Designing a minibinder against a DUF4440 domain-containing protein

A phenylalanine sits on a loop of the target, just beyond a proline, and offers its flat, oily ring to a partner. The target is a DUF4440 domain-containing protein from Candidatus Melainabacteria bacterium, and the partner is a helical minibinder of 88 residues. Every structure and outcome here is a computer prediction, and nothing is measured at the bench.

Target sequence: MDTTTVQYEIQVLEDKLVEAELRPDPNFFQTYLDDNAIMVNEGNAAMMKDKVVAAHQPGAGPKFTRVEMFDMQIIDHGTAAVVVCNGEYEMPGKTHKLKFTRTWVKKPEGWRIVSGTVA

Starting binder: SEEEREEEAIRRLMVKLVGALETGDLDLISVIIKFFIVIVLRDNGAEPEKIKKIVEEIKEAIEELSESDREFFEEIIEMLELEEYLEQ

In silico complex, binder last:
Amino acid sequence: MDTTTVQYEIQVLEDKLVEAELRPDPNFFQTYLDDNAIMVNEGNAAMMKDKVVAAHQPGAGPKFTRVEMFDMQIIDHGTAAVVVCNGEYEMPGKTHKLKFTRTWVKKPEGWRIVSGTVA
Amino acid sequence: SEEEREEEAIRRLMVKLVGALETGDLDLISVIIKFFIVIVLRDNGAEPEKIKKIVEEIKEAIEELSESDREFFEEIIEMLELEEYLEQ
Repeated sequence: MDTTTVQYEIQVLEDKLVEAELRPDPNFFQTYLDDNAIMVNEGNAAMMKDKVVAAHQPGAGPKFTRVEMFDMQIIDHGTAAVVVCNGEYEMPGKTHKLKFTRTWVKKPEGWRIVSGTVA
Repeated sequence: SEEEREEEAIRRLMVKLVGALETGDLDLISVIIKFFIVIVLRDNGAEPEKIKKIVEEIKEAIEELSESDREFFEEIIEMLELEEYLEQ
């Protein structure tokens, strides 16, 4: 397999993201979201990091019973990586497939998510 | 069909929920959770009056949202036929 170092590192971080969505774990988002990250939902480009962290506190949002990412493509651009994947989120009695994009940038302090979308 | 409309409504709610989590939109998250509570209660045969109260809460909460978000949720209310609970 021709997996690059960047692809390996981003896969590790993407696995941590899955756990952080499931538990949930606000500390993941505190650490790995860039302070200037831009996230888009249904045509709105708005993000405030402190609100994203708050939304992932236990009890603030839904309790997912399963979160999986699959068909992941990680495009290595050296100090940046672009991820495209499918996801599947489950709540009691409801499961749906979603599609994600995420852009990671390597900063002096490590990799940070700078942008993402969901559809 | 009615089943197809419900499945589409639930899909749209899930996409909007995950998107709201990714942007930290707590007001949207709160409204969407109420919709899923309604769906779960209905699927489990809860008393219509209990469902009605949550639908009333949804109607009130969406008035405070942007016009586009309010229109989105009004369409979801129609697709799920939730207005029926308000008329009983």

That phenylalanine is target F64. The binder's first helix runs past it and across the target's strands, with the second helix alongside. Each candidate makes its substitutions on the baseline, the best design so far, which at first is the starting binder.

1. Problem: Does V40->Y, in the binder's second helix, improve predicted binding over the baseline? Solution: Yes, predicted binding improves. The valine has no lasting contact, while the longer tyrosine just reaches target P92. Elsewhere, binder M14 gains target L98, binder I33 gains target P62, and binder L21 trades target A55 for H56. Binder E22 also escapes the like charge of target E21. These shifts may matter more than the ring's own light touch. Y40 joins the baseline.

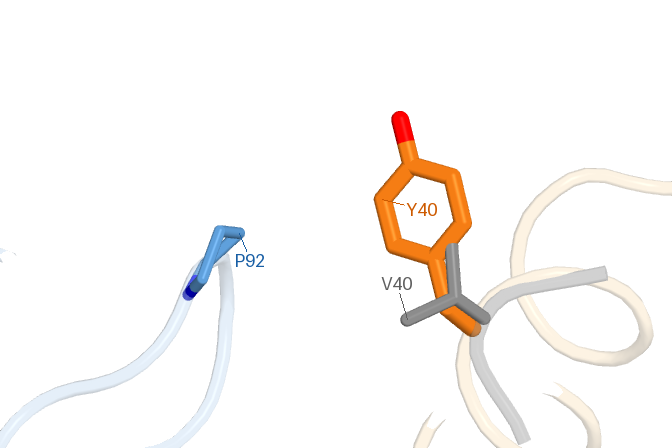
V40->Y near target P92, with the old side chain in gray, the new one in orange and target residues in blue. Dashes in these pictures mark polar contacts in a single prediction; the description keeps to bonds found in a majority of the models.

2. Problem: Is the L17->M candidate, altered in the first helix, predicted to bind worse than the baseline? Solution: Yes, it is predicted to be worse. Leucine rests against target P62 and F64, but methionine keeps only P62. Binder L21 slips from target H56 back to A55, and binder E22 again nears target E21. Branched leucine probably fills the space beside the ring better than a slender, flexible chain. L17 stays.

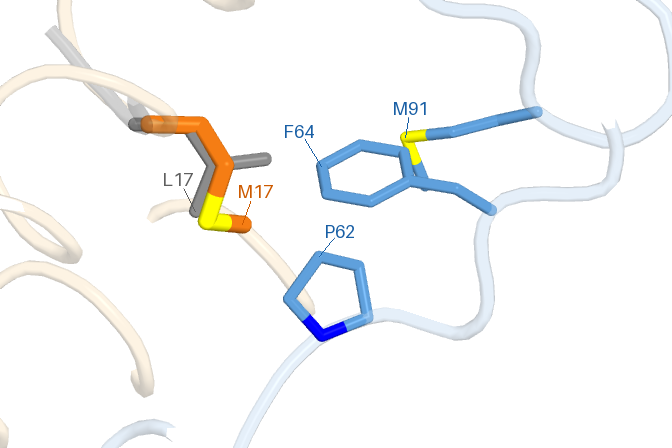
L17->M beside target P62, F64 and M91.

3. Problem: Does L21->W + E22->L give better predicted affinity than the baseline has? Solution: No, predicted affinity is poorer. Tryptophan keeps the leucine's contacts with target H56, P62 and F64, adds E21 and A55, and forms hydrogen bonds to H56 and the A55 backbone. Yet L22 loses the glutamate's contact with target V118, keeping M39, and binder I10, M14 and I33 lose target K94, L98 and G61 respectively. A richer local fit may come at the expense of the wider interface, though either substitution could be responsible. Both are dropped.

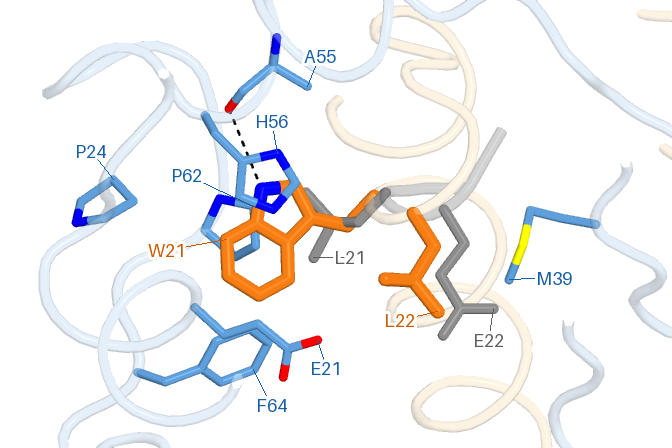
L21->W + E22->L among target E21, M39, A55, H56, P62 and F64.

4. Problem: Compared with the baseline, does M14->G + L21->F improve predicted binding? Solution: No, predicted binding declines sharply, and the binder cannot be placed reliably. In the baseline, binder M14 covers target M91, H96 and L98, while binder L21 meets target H56, P62 and F64. Glycine removes a large hydrophobic side chain and may loosen the helix, and phenylalanine may crowd its site. Their effects cannot be separated, and neither is kept.

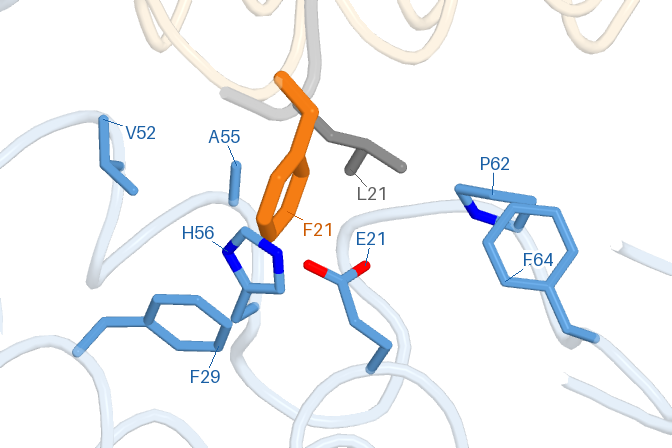
L21->F laid onto the earlier design's pose, near target A55, H56, P62 and F64.

5. Problem: Is the I39->L candidate, altered in the second helix, a worse binder in the prediction? Solution: No, it is predicted to be equivalent. Both side chains only graze target K94, so rearranging the same atoms at this edge seems to matter little. The baseline keeps I39.

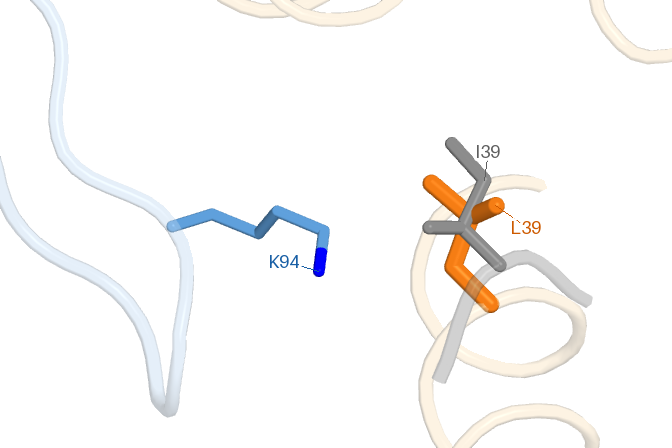
I39->L beside target K94.

6. Problem: Does G19->N + F72->Y give this binder better computed affinity? Solution: No, computed affinity is far poorer, and no trustworthy complex emerges. Binder G19 lies close to target N41 and V118, and in the starting design its backbone forms a hydrogen bond to N41. Binder F72, in the fourth helix, only brushes target E42. Asparagine may not fit where glycine lets the helix approach so closely, but the tyrosine is not cleared of blame. Both are discarded.

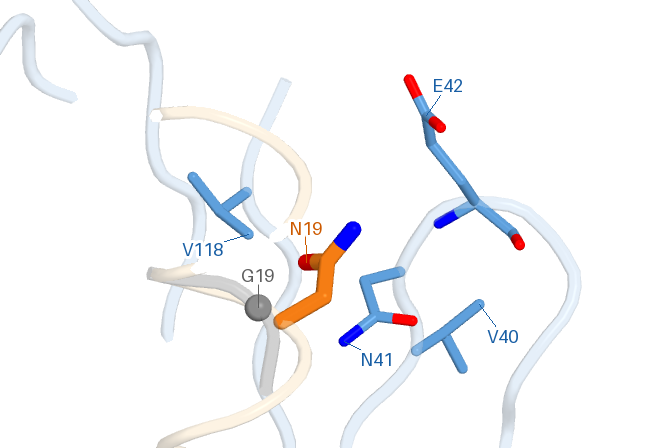
G19->N laid onto the earlier design's pose, near target V40, N41, E42 and V118.

7. Problem: Does D69->V, in the fourth helix, improve on the baseline's predicted binding? Solution: No, predicted binding is on a par. Neither aspartate nor valine holds a steady contact with the target, which probably explains why removing the charge matters so little. Binder L21 picks up target A55, to no evident benefit. D69 stays.

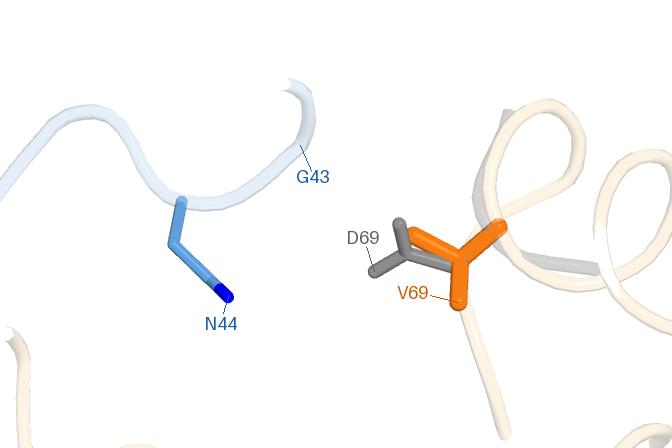
D69->V near target G43 and N44.

8. Problem: Is L17->R + V18->Q predicted to bind worse than the baseline? Solution: Yes, far worse in the prediction, with no dependable binding position. Binder L17 normally lies against target P62 and F64, and binder V18 nestles among target Y89, L98, F100 and V118. Burying a charge and an amide in such oily surroundings would strip them of water with little in return, a likely cost for either one. The baseline stands.

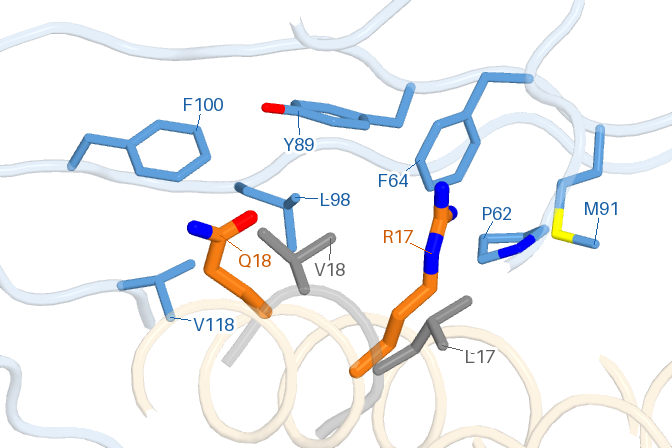
L17->R + V18->Q laid onto the earlier design's pose, among target P62, F64, Y89, L98, F100 and V118.

9. Problem: Does E22->T + F72->N bring better predicted affinity? Solution: No, predicted affinity is poorer. Glutamate spans target M39 and V118, whereas the shorter threonine reaches only M39. Asparagine gives up the phenylalanine's faint contact with target E42. Binder M14 also loses target M91, and binder L21 swaps target H56 for A55. As in candidate 3, a branched replacement at position 22 misses V118, though again a second substitution clouds the cause. Neither is kept.

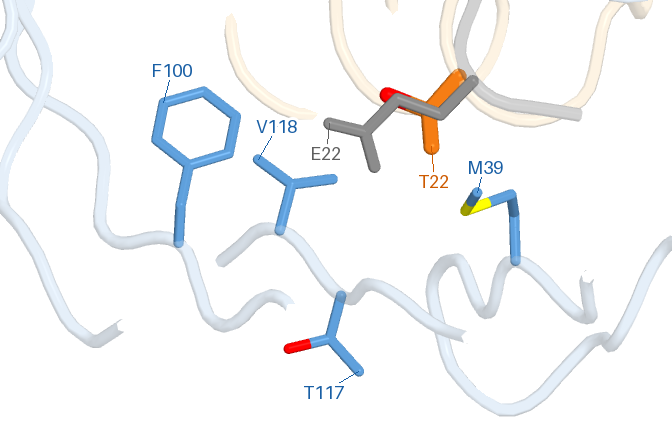
E22->T beside target M39, F100, T117 and V118.

10. Problem: Set against the baseline, does L21->W + T23->R improve predicted binding? Solution: No, predicted binding falls steeply, and the binder's placement becomes uncertain. Binder L21 ordinarily meets target H56, P62 and F64, and binder T23 sits against target A46. Tryptophan still allowed a defined complex in candidate 3, so the long, charged arginine may be hard to accommodate, alone or with that ring nearby. Both are set aside.

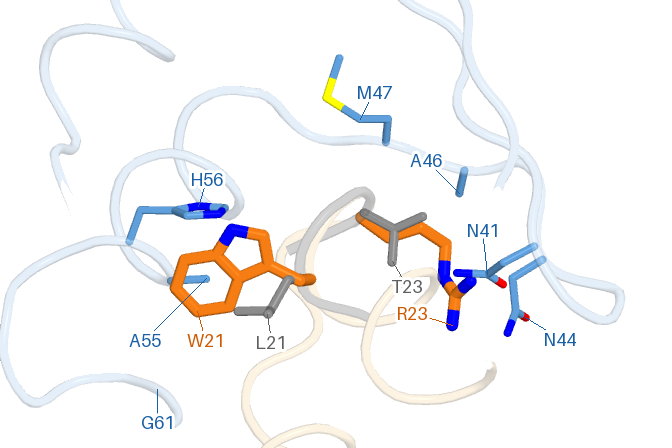
L21->W + T23->R laid onto the earlier design's pose, near target N41, A46, M47, A55 and H56.

11. Problem: Is I10->G + E22->Q, both in the first helix, predicted to bind worse than the baseline? Solution: No, it is predicted to be better. Glycine gives up the isoleucine's contact with target K94 and only skims H96, but binder E6 now lies against K94 and forms a salt bridge with it. Glutamine keeps target M39 and V118, and binder M14 gains target F64. Plausibly, glycine makes room near the lysine while glutamine preserves reach without a negative charge near target E21. Neither earns the credit alone, and both enter the baseline.

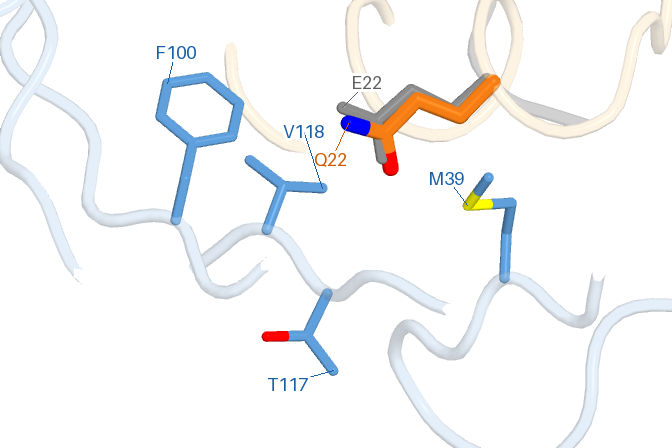
E22->Q beside target M39, F100, T117 and V118.

12. Problem: Does L26->I + F36->R, both in the second helix, give better modelled affinity? Solution: No, modelled affinity is poorer. Position 26 still meets target A55, and position 36 still meets target M91. However, binder E6 loses its contact and salt bridge with target K94, and binder I33 loses target P62. Arginine brings a positive charge near that lysine, which may disturb the pairing, though the isoleucine could contribute too. Both are dropped.

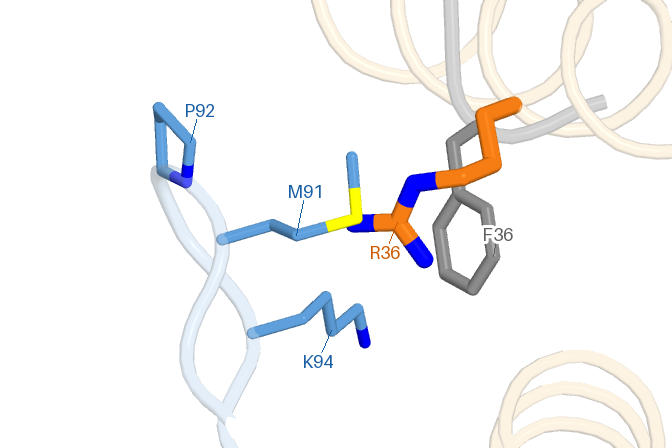
F36->R near target M91, P92 and K94.

13. Problem: Does I33->F, in the second helix, improve predicted binding over the baseline? Solution: No, predicted binding declines greatly. Isoleucine fits against target G61 and P62, while phenylalanine keeps only P62. Binder L21 loses target P62, and binder E6 no longer rests against target K94. The rigid ring seems too bulky for this stretch of loop and may unseat other contacts. I33 stays.

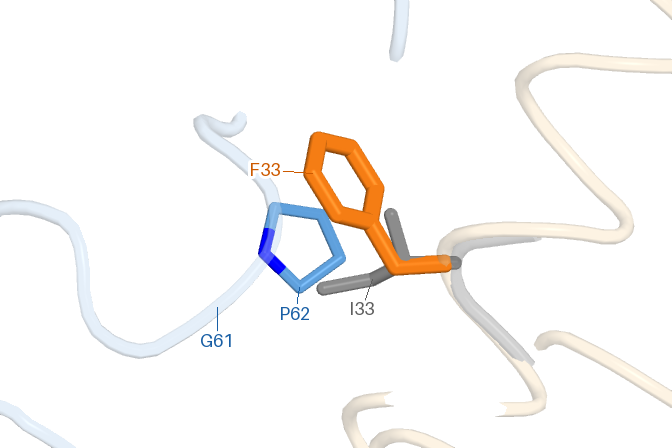
I33->F against target G61 and P62.

14. Problem: Is G24->H + L26->Y expected to bind worse than the baseline? Solution: Yes, it is predicted to be much worse, and no credible arrangement of the complex appears. Binder G24, in the loop after the first helix, lightly touches target K51, V52 and A55, and binder L26 leans on that same alanine. The new rings may crowd the target helix, and the turn may need glycine's flexibility. Neither is kept.

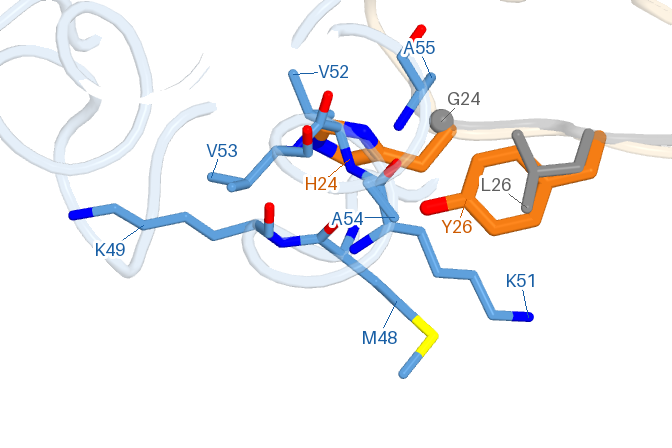
G24->H + L26->Y laid onto the earlier design's pose, near target K51, V52 and A55.

15. Problem: Does T23->V + I39->L give better predicted affinity than the baseline has? Solution: Yes, predicted affinity is better. Threonine makes only glancing contacts here, while valine, with a methyl replacing the hydroxyl, settles against target M39, A45 and M47. Binder L39 and F36 now press on target K94, and binder E6 no longer does. Binder M14 loses target F64, and binder K16 loses a salt bridge with target E42. Since I39->L alone was neutral on an earlier baseline, valine's match to the methionines is the likelier cause. Both are carried forward.

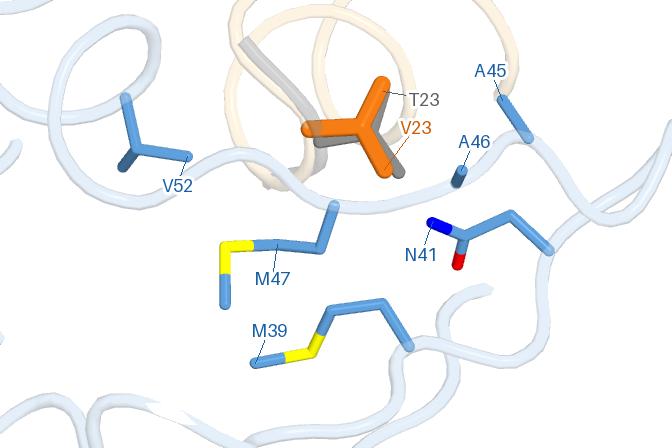
T23->V among target M39, A45, A46, M47 and V52.

16. Problem: Compared with the baseline, does K16->M in the first helix improve predicted binding? Solution: Yes, predicted binding improves. Lysine now hardly reaches target E42, whereas methionine lies along E42 and G43. Binder V23 lets go of target A45 but gains a backbone-to-backbone hydrogen bond with target M48. Binder D25 takes up A45, and binder S68 forms a hydrogen bond to target N44. An uncharged chain apparently lets this target loop settle closer. M16 joins the baseline.

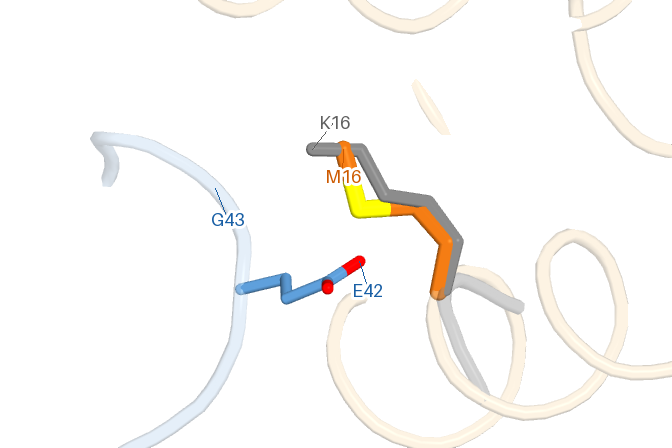
K16->M beside target E42 and G43.

17. Problem: Is L21->I + V23->A predicted to bind worse than the baseline? Solution: Yes, it is predicted to be far worse. Isoleucine retains target H56, P62 and F64, but alanine loses the valine's snug fit with target M39, A46 and M47 and the backbone bond to M48. Binder Q22 gains a hydrogen bond to target E21, yet binder E6, M14 and V18 lose their links to target K94, Y89 and V118 respectively. Alanine looks too small, although isoleucine may share the blame. Both are discarded.

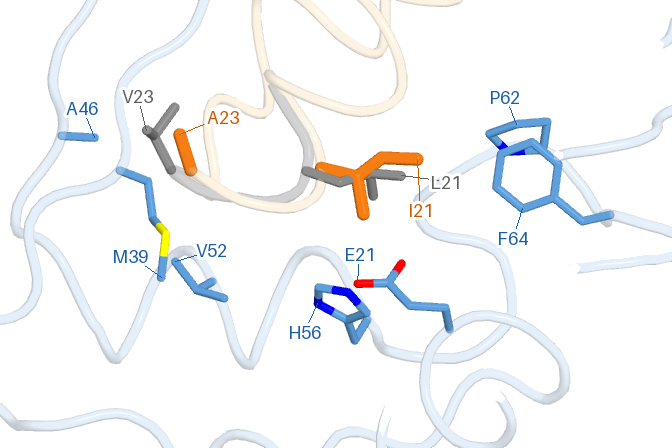
L21->I + V23->A among target M39, A46, V52, H56, P62 and F64.

18. Problem: Does V23->L give this binder better computed affinity? Solution: No, computed affinity is poorer. Leucine keeps target M39 and M47 and trades A46 for A45, but the backbone bond to target M48 disappears, as does the bond from binder S68 to target N44. The extra carbon probably holds the target loop too far away. V23 stays.

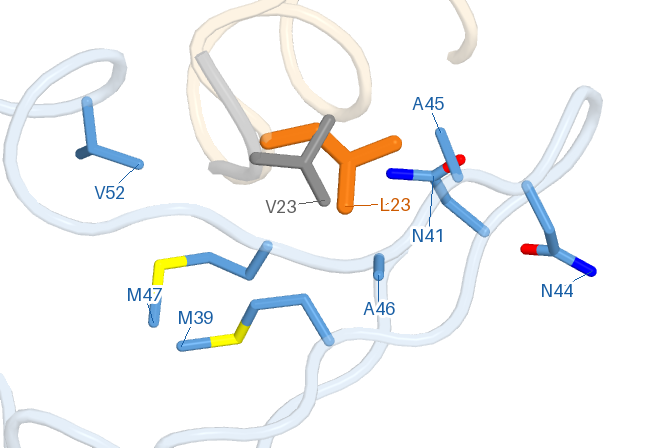
V23->L among target M39, N44, A45, A46 and M47.

The best design is candidate 16, carrying I10->G + K16->M + E22->Q + T23->V + I39->L + V40->Y. Its predicted binding is far better than the starting binder's, and its interface is modelled with confidence.

Final binder: SEEEREEEAGRRLMVMLVGALQVGDLDLISVIIKFFIVLYLRDNGAEPEKIKKIVEEIKEAIEELSESDREFFEEIIEMLELEEYLEQ

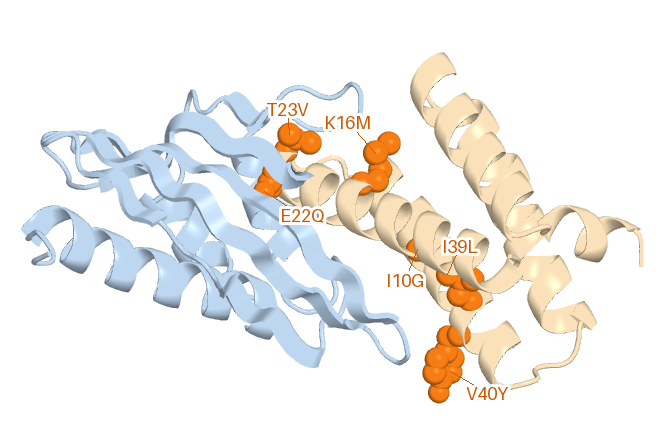
The whole final complex, with the target in pale blue, the binder in pale orange and side chains that differ from the start as orange spheres.

What does this target want from a binder? The predictions favor a hydrophobic face on the first helix, with binder M14, V15 and V18 covering the target strands around Y89, M91, H96, L98 and F100. They favor leucines at binder positions 17 and 21 and isoleucine at 33 around the target's G61 to F64 loop. Along the target's M39 to M48 stretch, they favor methionine at binder position 16, glycine at 19 and valine at 23, with glutamine at 22 reaching target M39 and V118. At the rim, binder E6 and D43 pair with target K94, binder F36 and L39 flank it, and binder Y40 meets target P92.

The predictions disfavor methionine at binder position 17, phenylalanine at 33 and leucine at 23. Less certainly, because the substitutions came in pairs, they disfavor polar side chains at 17 and 18, shrinking 14 or 23, and added bulk at 19, 21, 24 or 26. Above all, they favor side chains sized to fit without disturbing their neighbors.